User: How does this starting nanobody sit on its target, the FAD-binding domain of Arabidopsis probable respiratory burst oxidase homolog protein I?

Target: SRLYTVEICKVVIYPGNVVVLRMSKPTSFDYKSGQYVFVQCPSVSKFEWHPFSITSSPGDDYLSIHIRQRGDWTEGIKKAFSVVCHAPEAGKSGLLRADVPNQRSFPELLIDGPYGAPAQD

Nanobody: QVQLQESGGGLVQPGGSLRLSCAASGFTFSYFDLSWVRQAPGEGREWVSTIFPNTGETYYADSVKGRFTIARDNVKNTLYLLMDSLKSDDTAVYYCAREPGSYDFGEYWGQGTQVTVSS

Here is the predicted structure of the unmutated complex.
């Protein structure tokens, strides 16, 4: 397993408190369907790592994860990413998102992985 | 090639119901969040609902919560939207889309299906 700093490319926050993050896939990062990563967000906690399944396909040029709000750390994640998101329309839907904003940095993420047995190919 | 084809739209009176379908091909359907997005005349696109793969978890825009139901059939590669208690504000072209955020992938939009709610 390896430690990577990743660049966030896209954030979507759904009503119902799920944060979906898309990030650049590091050049040496290889994984199989069914594997997971540990995630740290230093602006939320310098010490905590939490596991999340990789929800992108291995052939994609990005990684994605879905973070459900379940406790203090995931609430911190939601708060940190909500600051950089906006409603894509007149706010009717309750969805928030941010695509690659140039004028504002996303919270930094570190990932450690991949871990877990591969799913059947 | 990725293909999405919406169907099931039509003209309906307020309070009525419709069921939309989206036939999908050209990708591994079960891997993706799938969404409905709508566009009313003269307005931007509005996210309606998303269903996640595997767990079947669903999310809805506040404007449709309690009235619309999203469902997927991973065997038939088909996404559904059951719309009840329709209002004039629901009049729009409805598109199915592939994750995330749903309307960033224009090449994965179909032609859409028109829903018109009018007395």
């Amino acid at each position: 397993s390896r430690l990577y700093t990743v660049e966030i490319c896209k954030v979507v926050i759904y009503p119902g408190n799920v944060v979906v993050l898309r990030m650049s896939k590091p050049t040496s990062f290889d994984y199989k369907s069914g594997q997971y990563v540990f995630v740290q967000c230093p602006s939320v906690s310098k010490f905590e790592w939490h596991p999340f399944s990789i929800t992108s396909s291995p052939g994609d040029d990005y990684l994605s994860i879905h973070i459900r709000q379940r406790g203090d750390w995931t609430e911190g994640i939601k708060k940190a990413f909500s600051v950089v998101c906006h409603a894509p329309e007149a706010g009717k839907s309750g969805l928030l998102r941010a695509d690659v904003p140039n004028q504002r940095s996303f919270p930094e993420l570190l990932i450690d992985g991949p871990y877990g047995a591969p799913a059947q190919d | 090639q990725v293909q999405l084809q919406e169907s099931g739209g039509g003209l309906v009176q307020p309070g009525g119901s419709l069921r939309l379908s989206c036939a999908a091909s050209g990708f591994t359907f079960s891997y993706f969040d799938l969404s409905w997005v709508r566009q009313a005349p003269g307005e931007g696109r509005e996210w309606v609902s998303t269903i996640f793969p595997n767990t079947g978890e669903t999310y809805y825009a506040d404007s449709v919560k309690g009235r619309f139901t999203i469902a997927r059939d991973n065997v038939k590669n088909t996404l559904y939207l059951l719309m009840d208690s329709l209002k004039s504000d629901d009049t729009a072209v409805y598109y199915c889309a592939r994750e995330p955020g749903s309307y960033d992938f224009g090449e994965y939009w179909g032609q859409g299906t028109q829903v018109t709610v009018s007395s």

Advisor: All structures and binding effects here are computed predictions, not laboratory measurements. Numbering is sequential along each chain, with no antibody scheme.

The binder's framework Trp47 and CDR2 residues Thr50, Phe52 and Tyr59 gather around target Tyr14. Binder Glu43, Glu57 and Asp104 form salt bridges with target Lys92, Arg68 and Arg97, respectively. Each step mutates the parent sequence, meaning the best design so far.

User: What do F52Y and D104T do?

Advisor: Phe52 rests against target Tyr14, Val20 and His66, while Asp104 in CDR3 pairs with target Arg97. The step is predicted to weaken binding greatly, leaving no reliable pose. Losing the salt bridge may contribute.

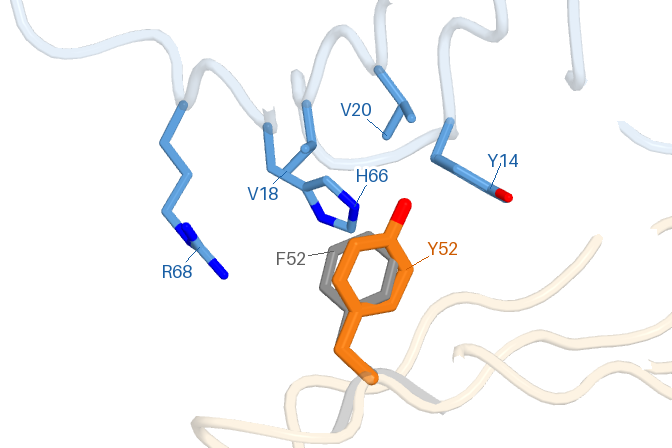
F52Y is overlaid on the parent pose, with the old side chain gray, the new one orange, and target residues including Tyr14 and His66 blue. In every panel, a dashed line is a polar contact in that particular model; the text counts only contacts that most of the models share.

User: And D33H with Y103D?

Advisor: Asp33 in CDR1 has no stable contact, and Tyr103 in CDR3 grazes target Arg97. Much weaker binding is predicted, with no dependable placement. Such sparse contacts do not explain the loss.

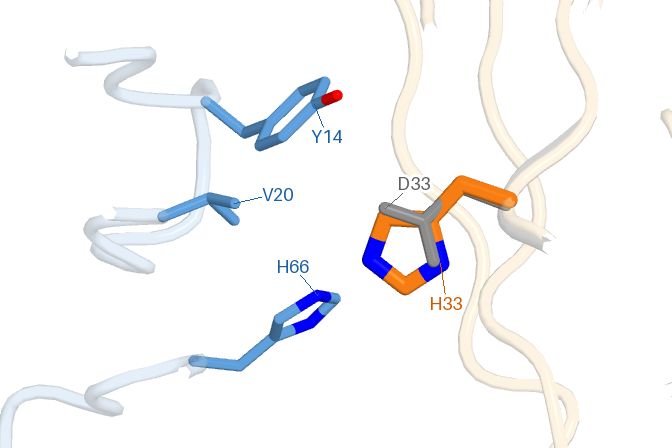
D33H is overlaid near target Tyr14, Val20 and His66.

User: How about Y31F and Y59W?

Advisor: Tyr31 in CDR1 brushes target Ser57, and Tyr59 lies against target Tyr14 and Val18. The pair is predicted to weaken binding, and the pose becomes uncertain. Either lost hydroxyl, or tryptophan's bulk, could matter.

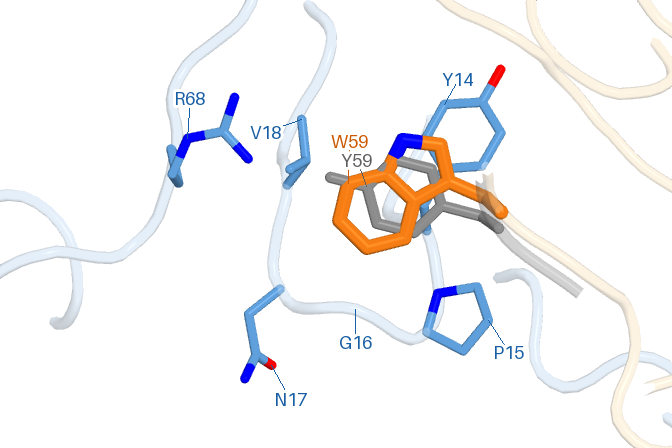
Y59W appears beside target Tyr14, Val18 and Arg68.

User: What about Y59I with G101I?

Advisor: Tyr59 leans on target Tyr14 and Val18, whereas Gly101 in CDR3 has no lasting contact. Predicted binding weakens, with no clear pose. Isoleucine may replace a flat ring poorly, or restrict a loop that glycine keeps flexible.

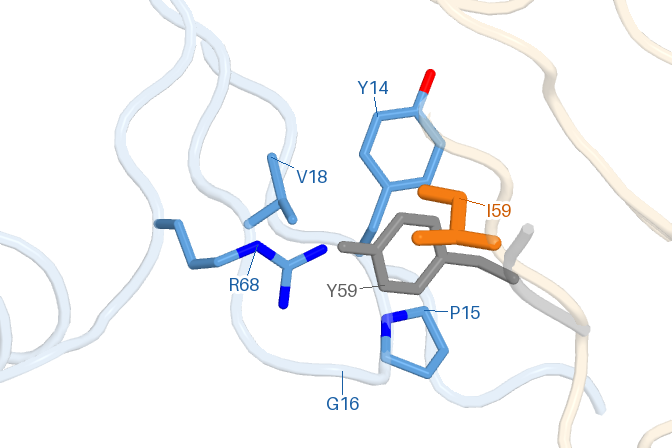
Y59I is shown with target Tyr14, Pro15 and Val18.

User: What happens with D33S, F52Y, G101S and F105L?

Advisor: Phe52 meets target Tyr14, Val20 and His66, Phe105 in CDR3 skims target Lys10, and binder Asp33 and Gly101 lack steady partners. These mutations are predicted to weaken binding sharply. No trustworthy pose emerges, and the cause cannot be isolated.

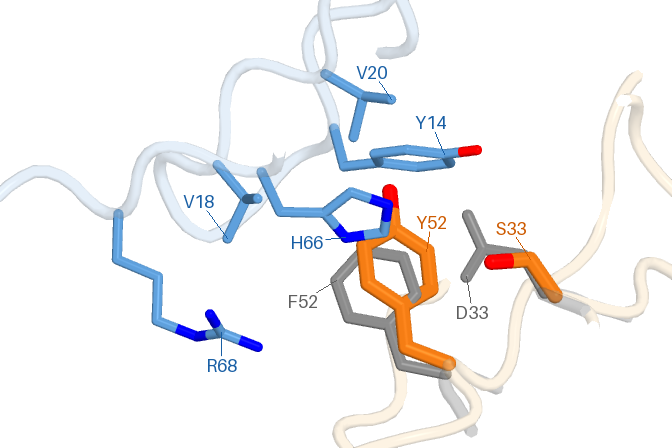
F52Y and D33S are overlaid near target Tyr14, Val20 and His66.

User: And F52Y with G106Q?

Advisor: Phe52 occupies that same patch, and Gly106 in CDR3 makes no stable contact. This step is predicted to strengthen binding, so both mutations enter the parent sequence.

Tyr52 keeps the packing and adds a hydrogen bond to target Tyr14, while Gln106 finds no partner. Binder Asp33 gains a hydrogen bond to target Tyr62, and binder Arg45 loses its backbone bond to target Glu89. The added hydroxyl plausibly helps, but F52Y also appears in two unfavorable steps, so its companions seem to matter.

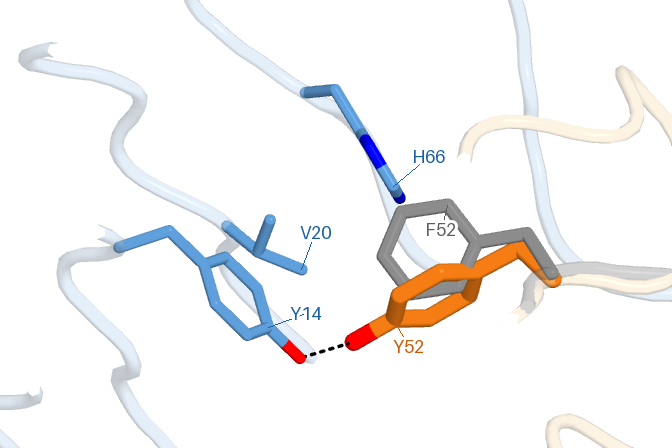
F52Y is drawn against target Tyr14, Val20 and His66.

User: What do Y103P and E107Y do?

Advisor: Neither CDR3 residue holds a steady contact in the parent sequence. Stronger binding is predicted, and both mutations are carried forward.

Tyr107 hydrogen-bonds to target Arg97 and Asp99, while Pro103 stays unengaged. Binder Asp33 trades target Tyr62 for a salt bridge with Lys10, binder Asn54 trades target Ser33 for the Thr55 backbone, and binder Ser102 bonds to target Asp61. A hydroxyl that both donates and accepts may suit the mixed charges of target Arg97 and Asp99, though proline could also help by stiffening the loop.

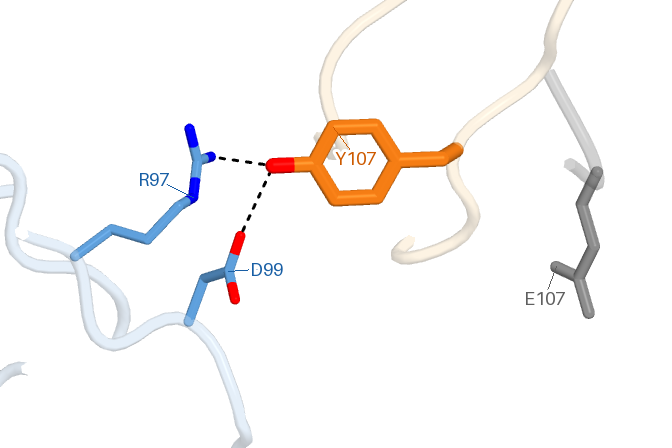
E107Y appears with target Arg97 and Asp99.

User: How do T50Y, N54R, Y59I and G101W fare?

Advisor: Asn54 in CDR2 hydrogen-bonds to target Ser57 and the backbone of Thr55 and Ser56. Binder Tyr59 now contacts target Tyr14, Val18 and Val20 and hydrogen-bonds to His66. Binder Thr50 and Gly101 graze target Tyr14 and Arg22, respectively. Predicted binding weakens greatly, without a settled pose. Three larger side chains may crowd the interface just as hydrogen bonds are removed.

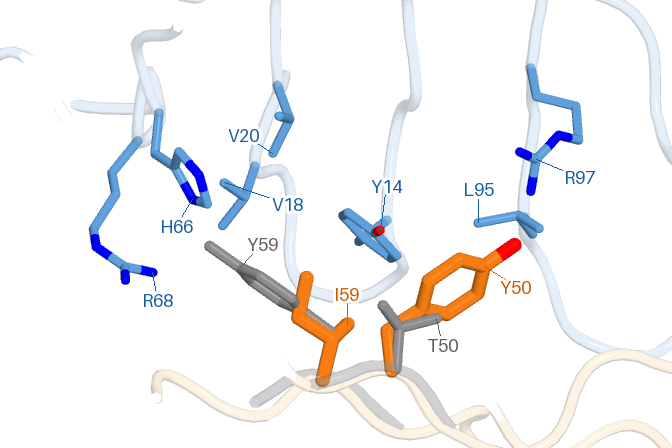
Y59I and T50Y are overlaid near target Tyr14, Val18 and His66.

User: What about T50L, Y52M, Y59V and S102N?

Advisor: Both tyrosines press against target Tyr14, Val20 and His66. Binder Thr50 brushes target Tyr14, and Ser102 bonds to target Asp61. The combination is predicted to weaken binding severely, and its placement is unclear. Methionine and valine probably cannot replace the rings and their hydroxyls.

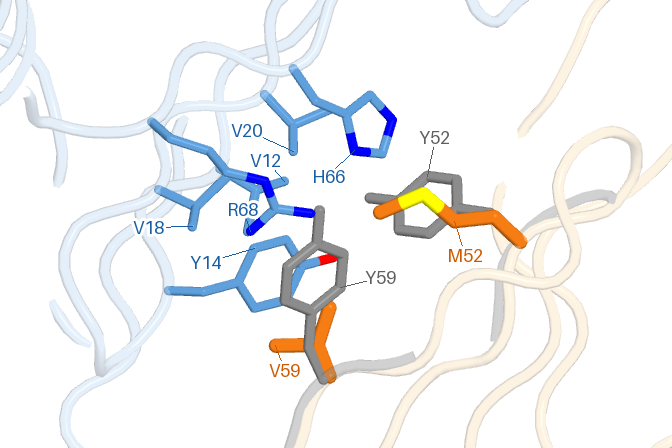
Y59V and Y52M are overlaid beside target Tyr14, Val20 and His66.

User: And E99H with P103A?

Advisor: Glu99 in CDR3 forms salt bridges with target Lys10 and Arg97, although it lies near the like-charged target Asp99. Pro103 has no regular partner. Far weaker binding is predicted, with no reliable pose. Losing those bridges may outweigh any relief from repulsion, and alanine may loosen the loop.

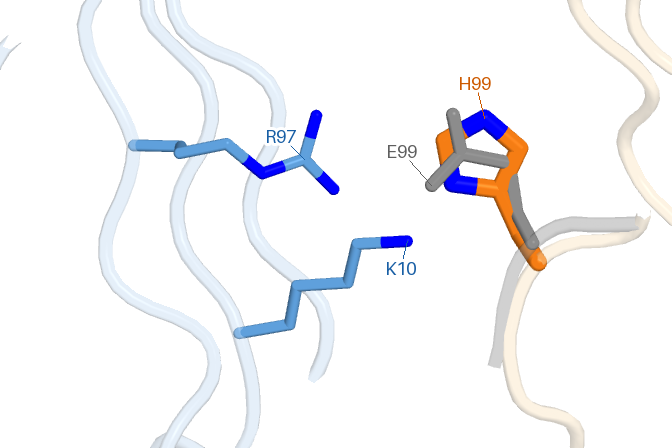
E99H is overlaid near target Lys10 and Arg97.

User: What comes of Y52F, Y59T, G101L and Y107W?

Advisor: Tyr52 hydrogen-bonds to target Tyr14, Tyr59 to target His66, and Tyr107 to target Arg97 and Asp99. Gly101 just reaches target Arg22. The step is predicted to weaken binding markedly, leaving the pose unresolved. Removing all three hydroxyls is a plausible cause.

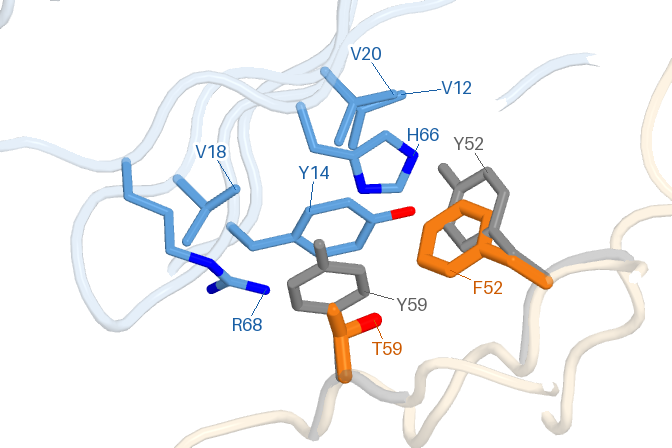
Y59T and Y52F are overlaid by target Tyr14, Val18 and His66.

User: How about Y52N, Y59F, P103R and Y107D?

Advisor: The three tyrosines hold those same bonds, and Pro103 has no firm contact. Predicted binding weakens substantially.

Asn52 touches only target His66, Phe59 keeps most of its packing but no hydrogen bond, and Asp107 disengages. Binder Asp33 also loses target Lys10. Arg103 gains a salt bridge with target Asp61, apparently too little to compensate.

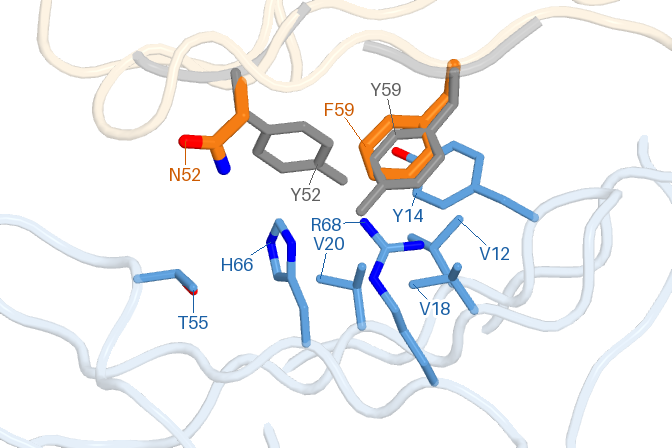
Y59F and Y52N appear with target Tyr14, Val18 and His66.

User: What do Y52F, T55V, Q106G and Y107E do?

Advisor: Tyr52 bonds to target Tyr14, and Tyr107 to target Arg97 and Asp99. Binder Thr55 in CDR2 rests on the target's own Thr55, while Gln106 lacks a partner. The set is predicted to weaken binding greatly.

The pose shifts, and Phe52 still packs but cannot hydrogen-bond. Val55, Gly106 and Glu107 make no lasting contact. As in the previous step, an acid seems a poor substitute for Tyr107, perhaps because target Asp99 repels it.

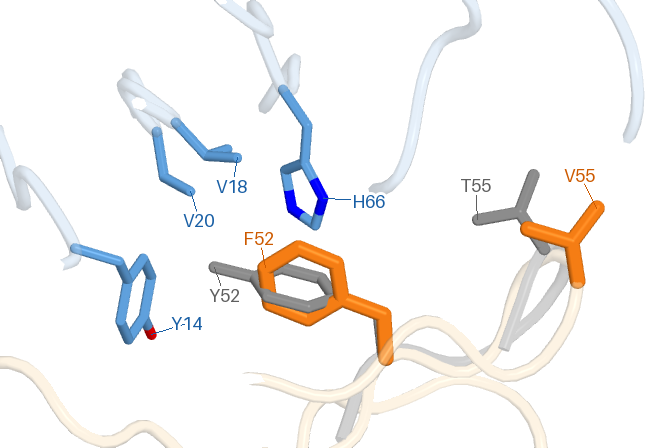
Y52F and T55V are shown with target Tyr14, Val18 and His66.

User: And D33E, E57D, P100K and S102G?

Advisor: Asp33 pairs with target Lys10 and Arg22, and Glu57 touches target His66 while pairing with Arg68. In CDR3, Pro100 skims target Lys10, Arg22 and Asp99, and Ser102 bonds to target Asp61. Together the mutations are predicted to strengthen binding, and all join the parent sequence.

In a shifted pose, Glu33 keeps the bridge to target Arg22, Asp57 retains both partners, and Lys100 has no stable contact. Gly102 makes a backbone hydrogen bond to target Lys10. Binder Tyr31 settles against target Ser57 and Gly59, although binder Glu99 loses target Arg97. Retaining the acids while reshaping CDR3 may improve the fit, but no single mutation can be credited.

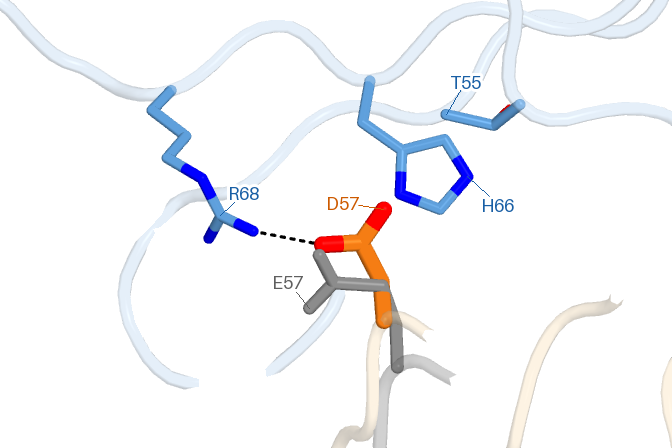
E57D is drawn beside target Thr55, His66 and Arg68.

User: What about P103S and D104K?

Advisor: Pro103 now lies against target Pro101, and Asp104 has a backbone hydrogen bond to target Lys10. Predicted binding is essentially unchanged, and the parent sequence stays. Ser103 grazes target Lys10 and Asp99, and Lys104 keeps the backbone bond, which may explain why reversing the charge is tolerated.

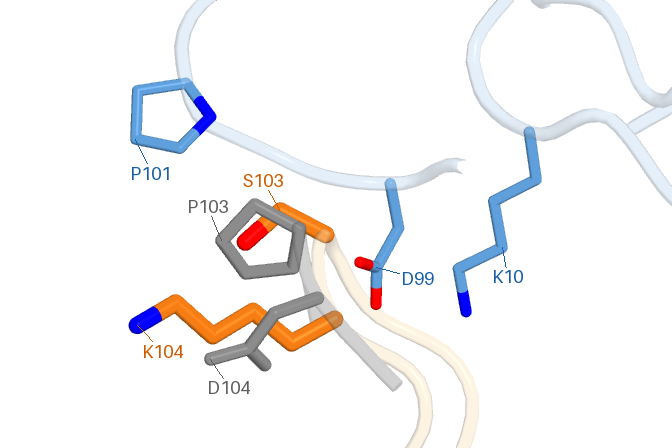
P103S and D104K appear near target Lys10, Asp99 and Pro101.

User: How do E33Y, T50W, Y52R and P53Y fare?

Advisor: Glu33 pairs with target Arg22, Thr50 brushes target Tyr14, Tyr52 bonds to that same ring's residue, and Pro53 in CDR2 meets target Ser57. Much weaker binding is predicted, with no credible pose. Added bulk, the lost salt bridge and the lost Tyr52 ring could each contribute.

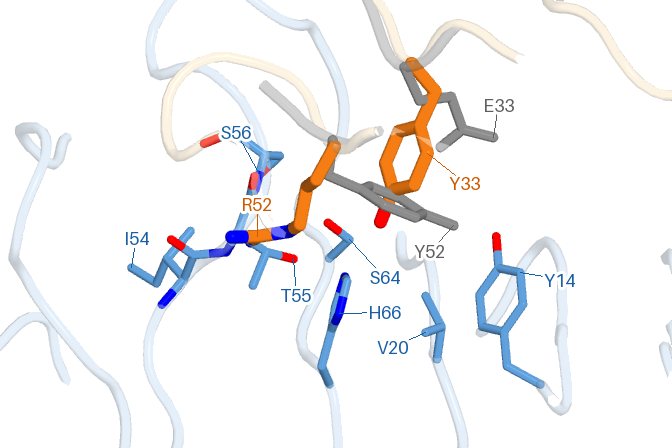
Y52R and E33Y are overlaid near target Tyr14, Val20 and His66.

User: And D57Y with Y59A?

Advisor: Asp57 touches target His66 and pairs with Arg68. Binder Tyr59 hydrogen-bonds to both and rests on target Tyr14 and Val18. This pair is predicted to weaken binding sharply, leaving placement uncertain. It probably strips target Arg68 of both partners while removing aromatic packing.

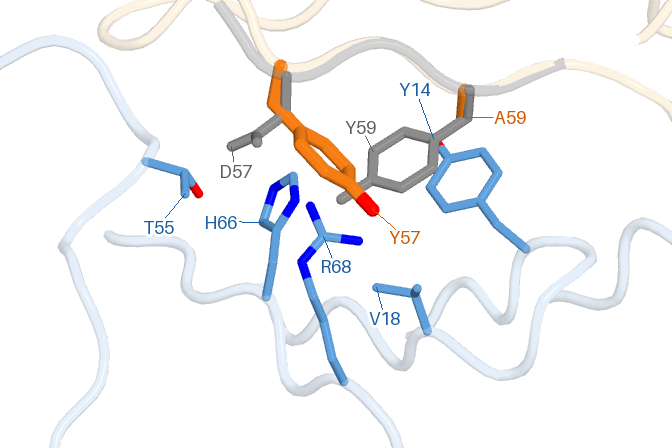
Y59A and D57Y are overlaid beside target Tyr14, His66 and Arg68.

User: What happens with T50W and E99W?

Advisor: Thr50 lightly touches target Tyr14, and Glu99 now forms salt bridges with target Lys10 and Arg22. Predicted binding weakens greatly, and no dependable pose remains. Tryptophan cannot replace the charge, and either large ring may be hard to accommodate.

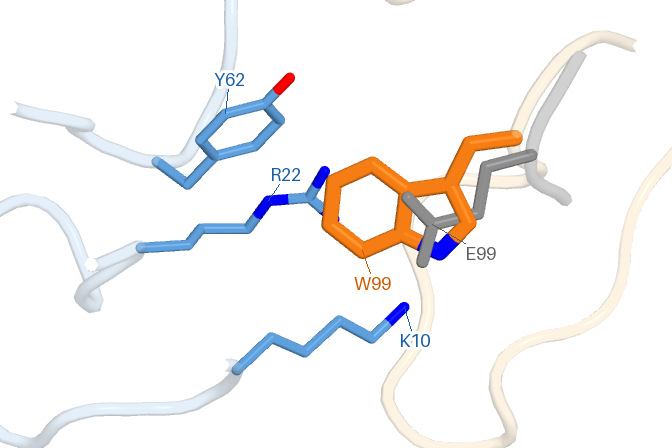
E99W is overlaid near target Lys10, Arg22 and Tyr62.

User: Which design comes out best, and what does this target want?

Advisor: The best carries D33E, F52Y, E57D, P100K, S102G, Y103P, G106Q and E107Y. It has a confidently modelled interface and is predicted to bind far more strongly than the start.

Its sequence is: QVQLQESGGGLVQPGGSLRLSCAASGFTFSYFELSWVRQAPGEGREWVSTIYPNTGDTYYADSVKGRFTIARDNVKNTLYLLMDSLKSDDTAVYYCAREKGGPDFQYYWGQGTQVTVSS

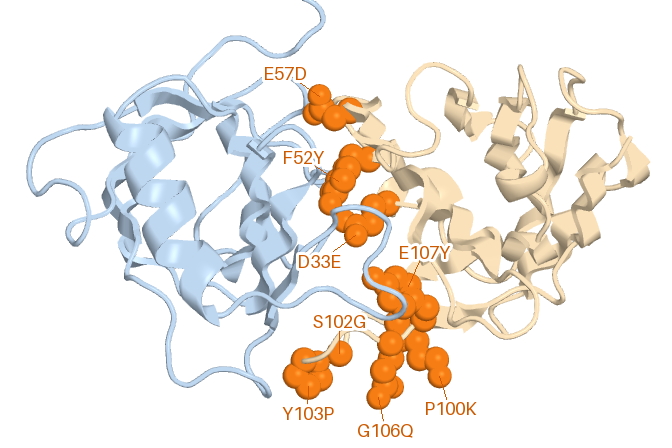
The final complex shows the target in pale blue and the binder in pale orange, with mutated side chains as orange spheres.

The predictions favor an aromatic core of binder Trp47, Tyr52 and Tyr59 around target Tyr14, with the tyrosines also reaching target Val18, Val20 and His66 and supplying hydrogen bonds. Around it, they favor acids facing basic residues: binder 33 and 99 at target Arg22, 99 also at target Lys10, 57 at target Arg68, and 43 at target Lys92. Trp47 and Glu43 are never mutated, so their roles rest on contacts alone.

Binder Asn54 offers a compact polar group to the target backbone, while Phe105 packs against target Lys10, Val12 and residues 97 to 99, and Tyr107 bonds to target Arg97. Binder positions 103 and 104 appear tolerant in the final pose.

The predictions disfavor combinations that replace Tyr59, remove the ring at 52, drop the acids at 33, 57 or 99, enlarge Thr50, or put an acid at 107. Because every step changes several residues, each of these preferences remains an inference.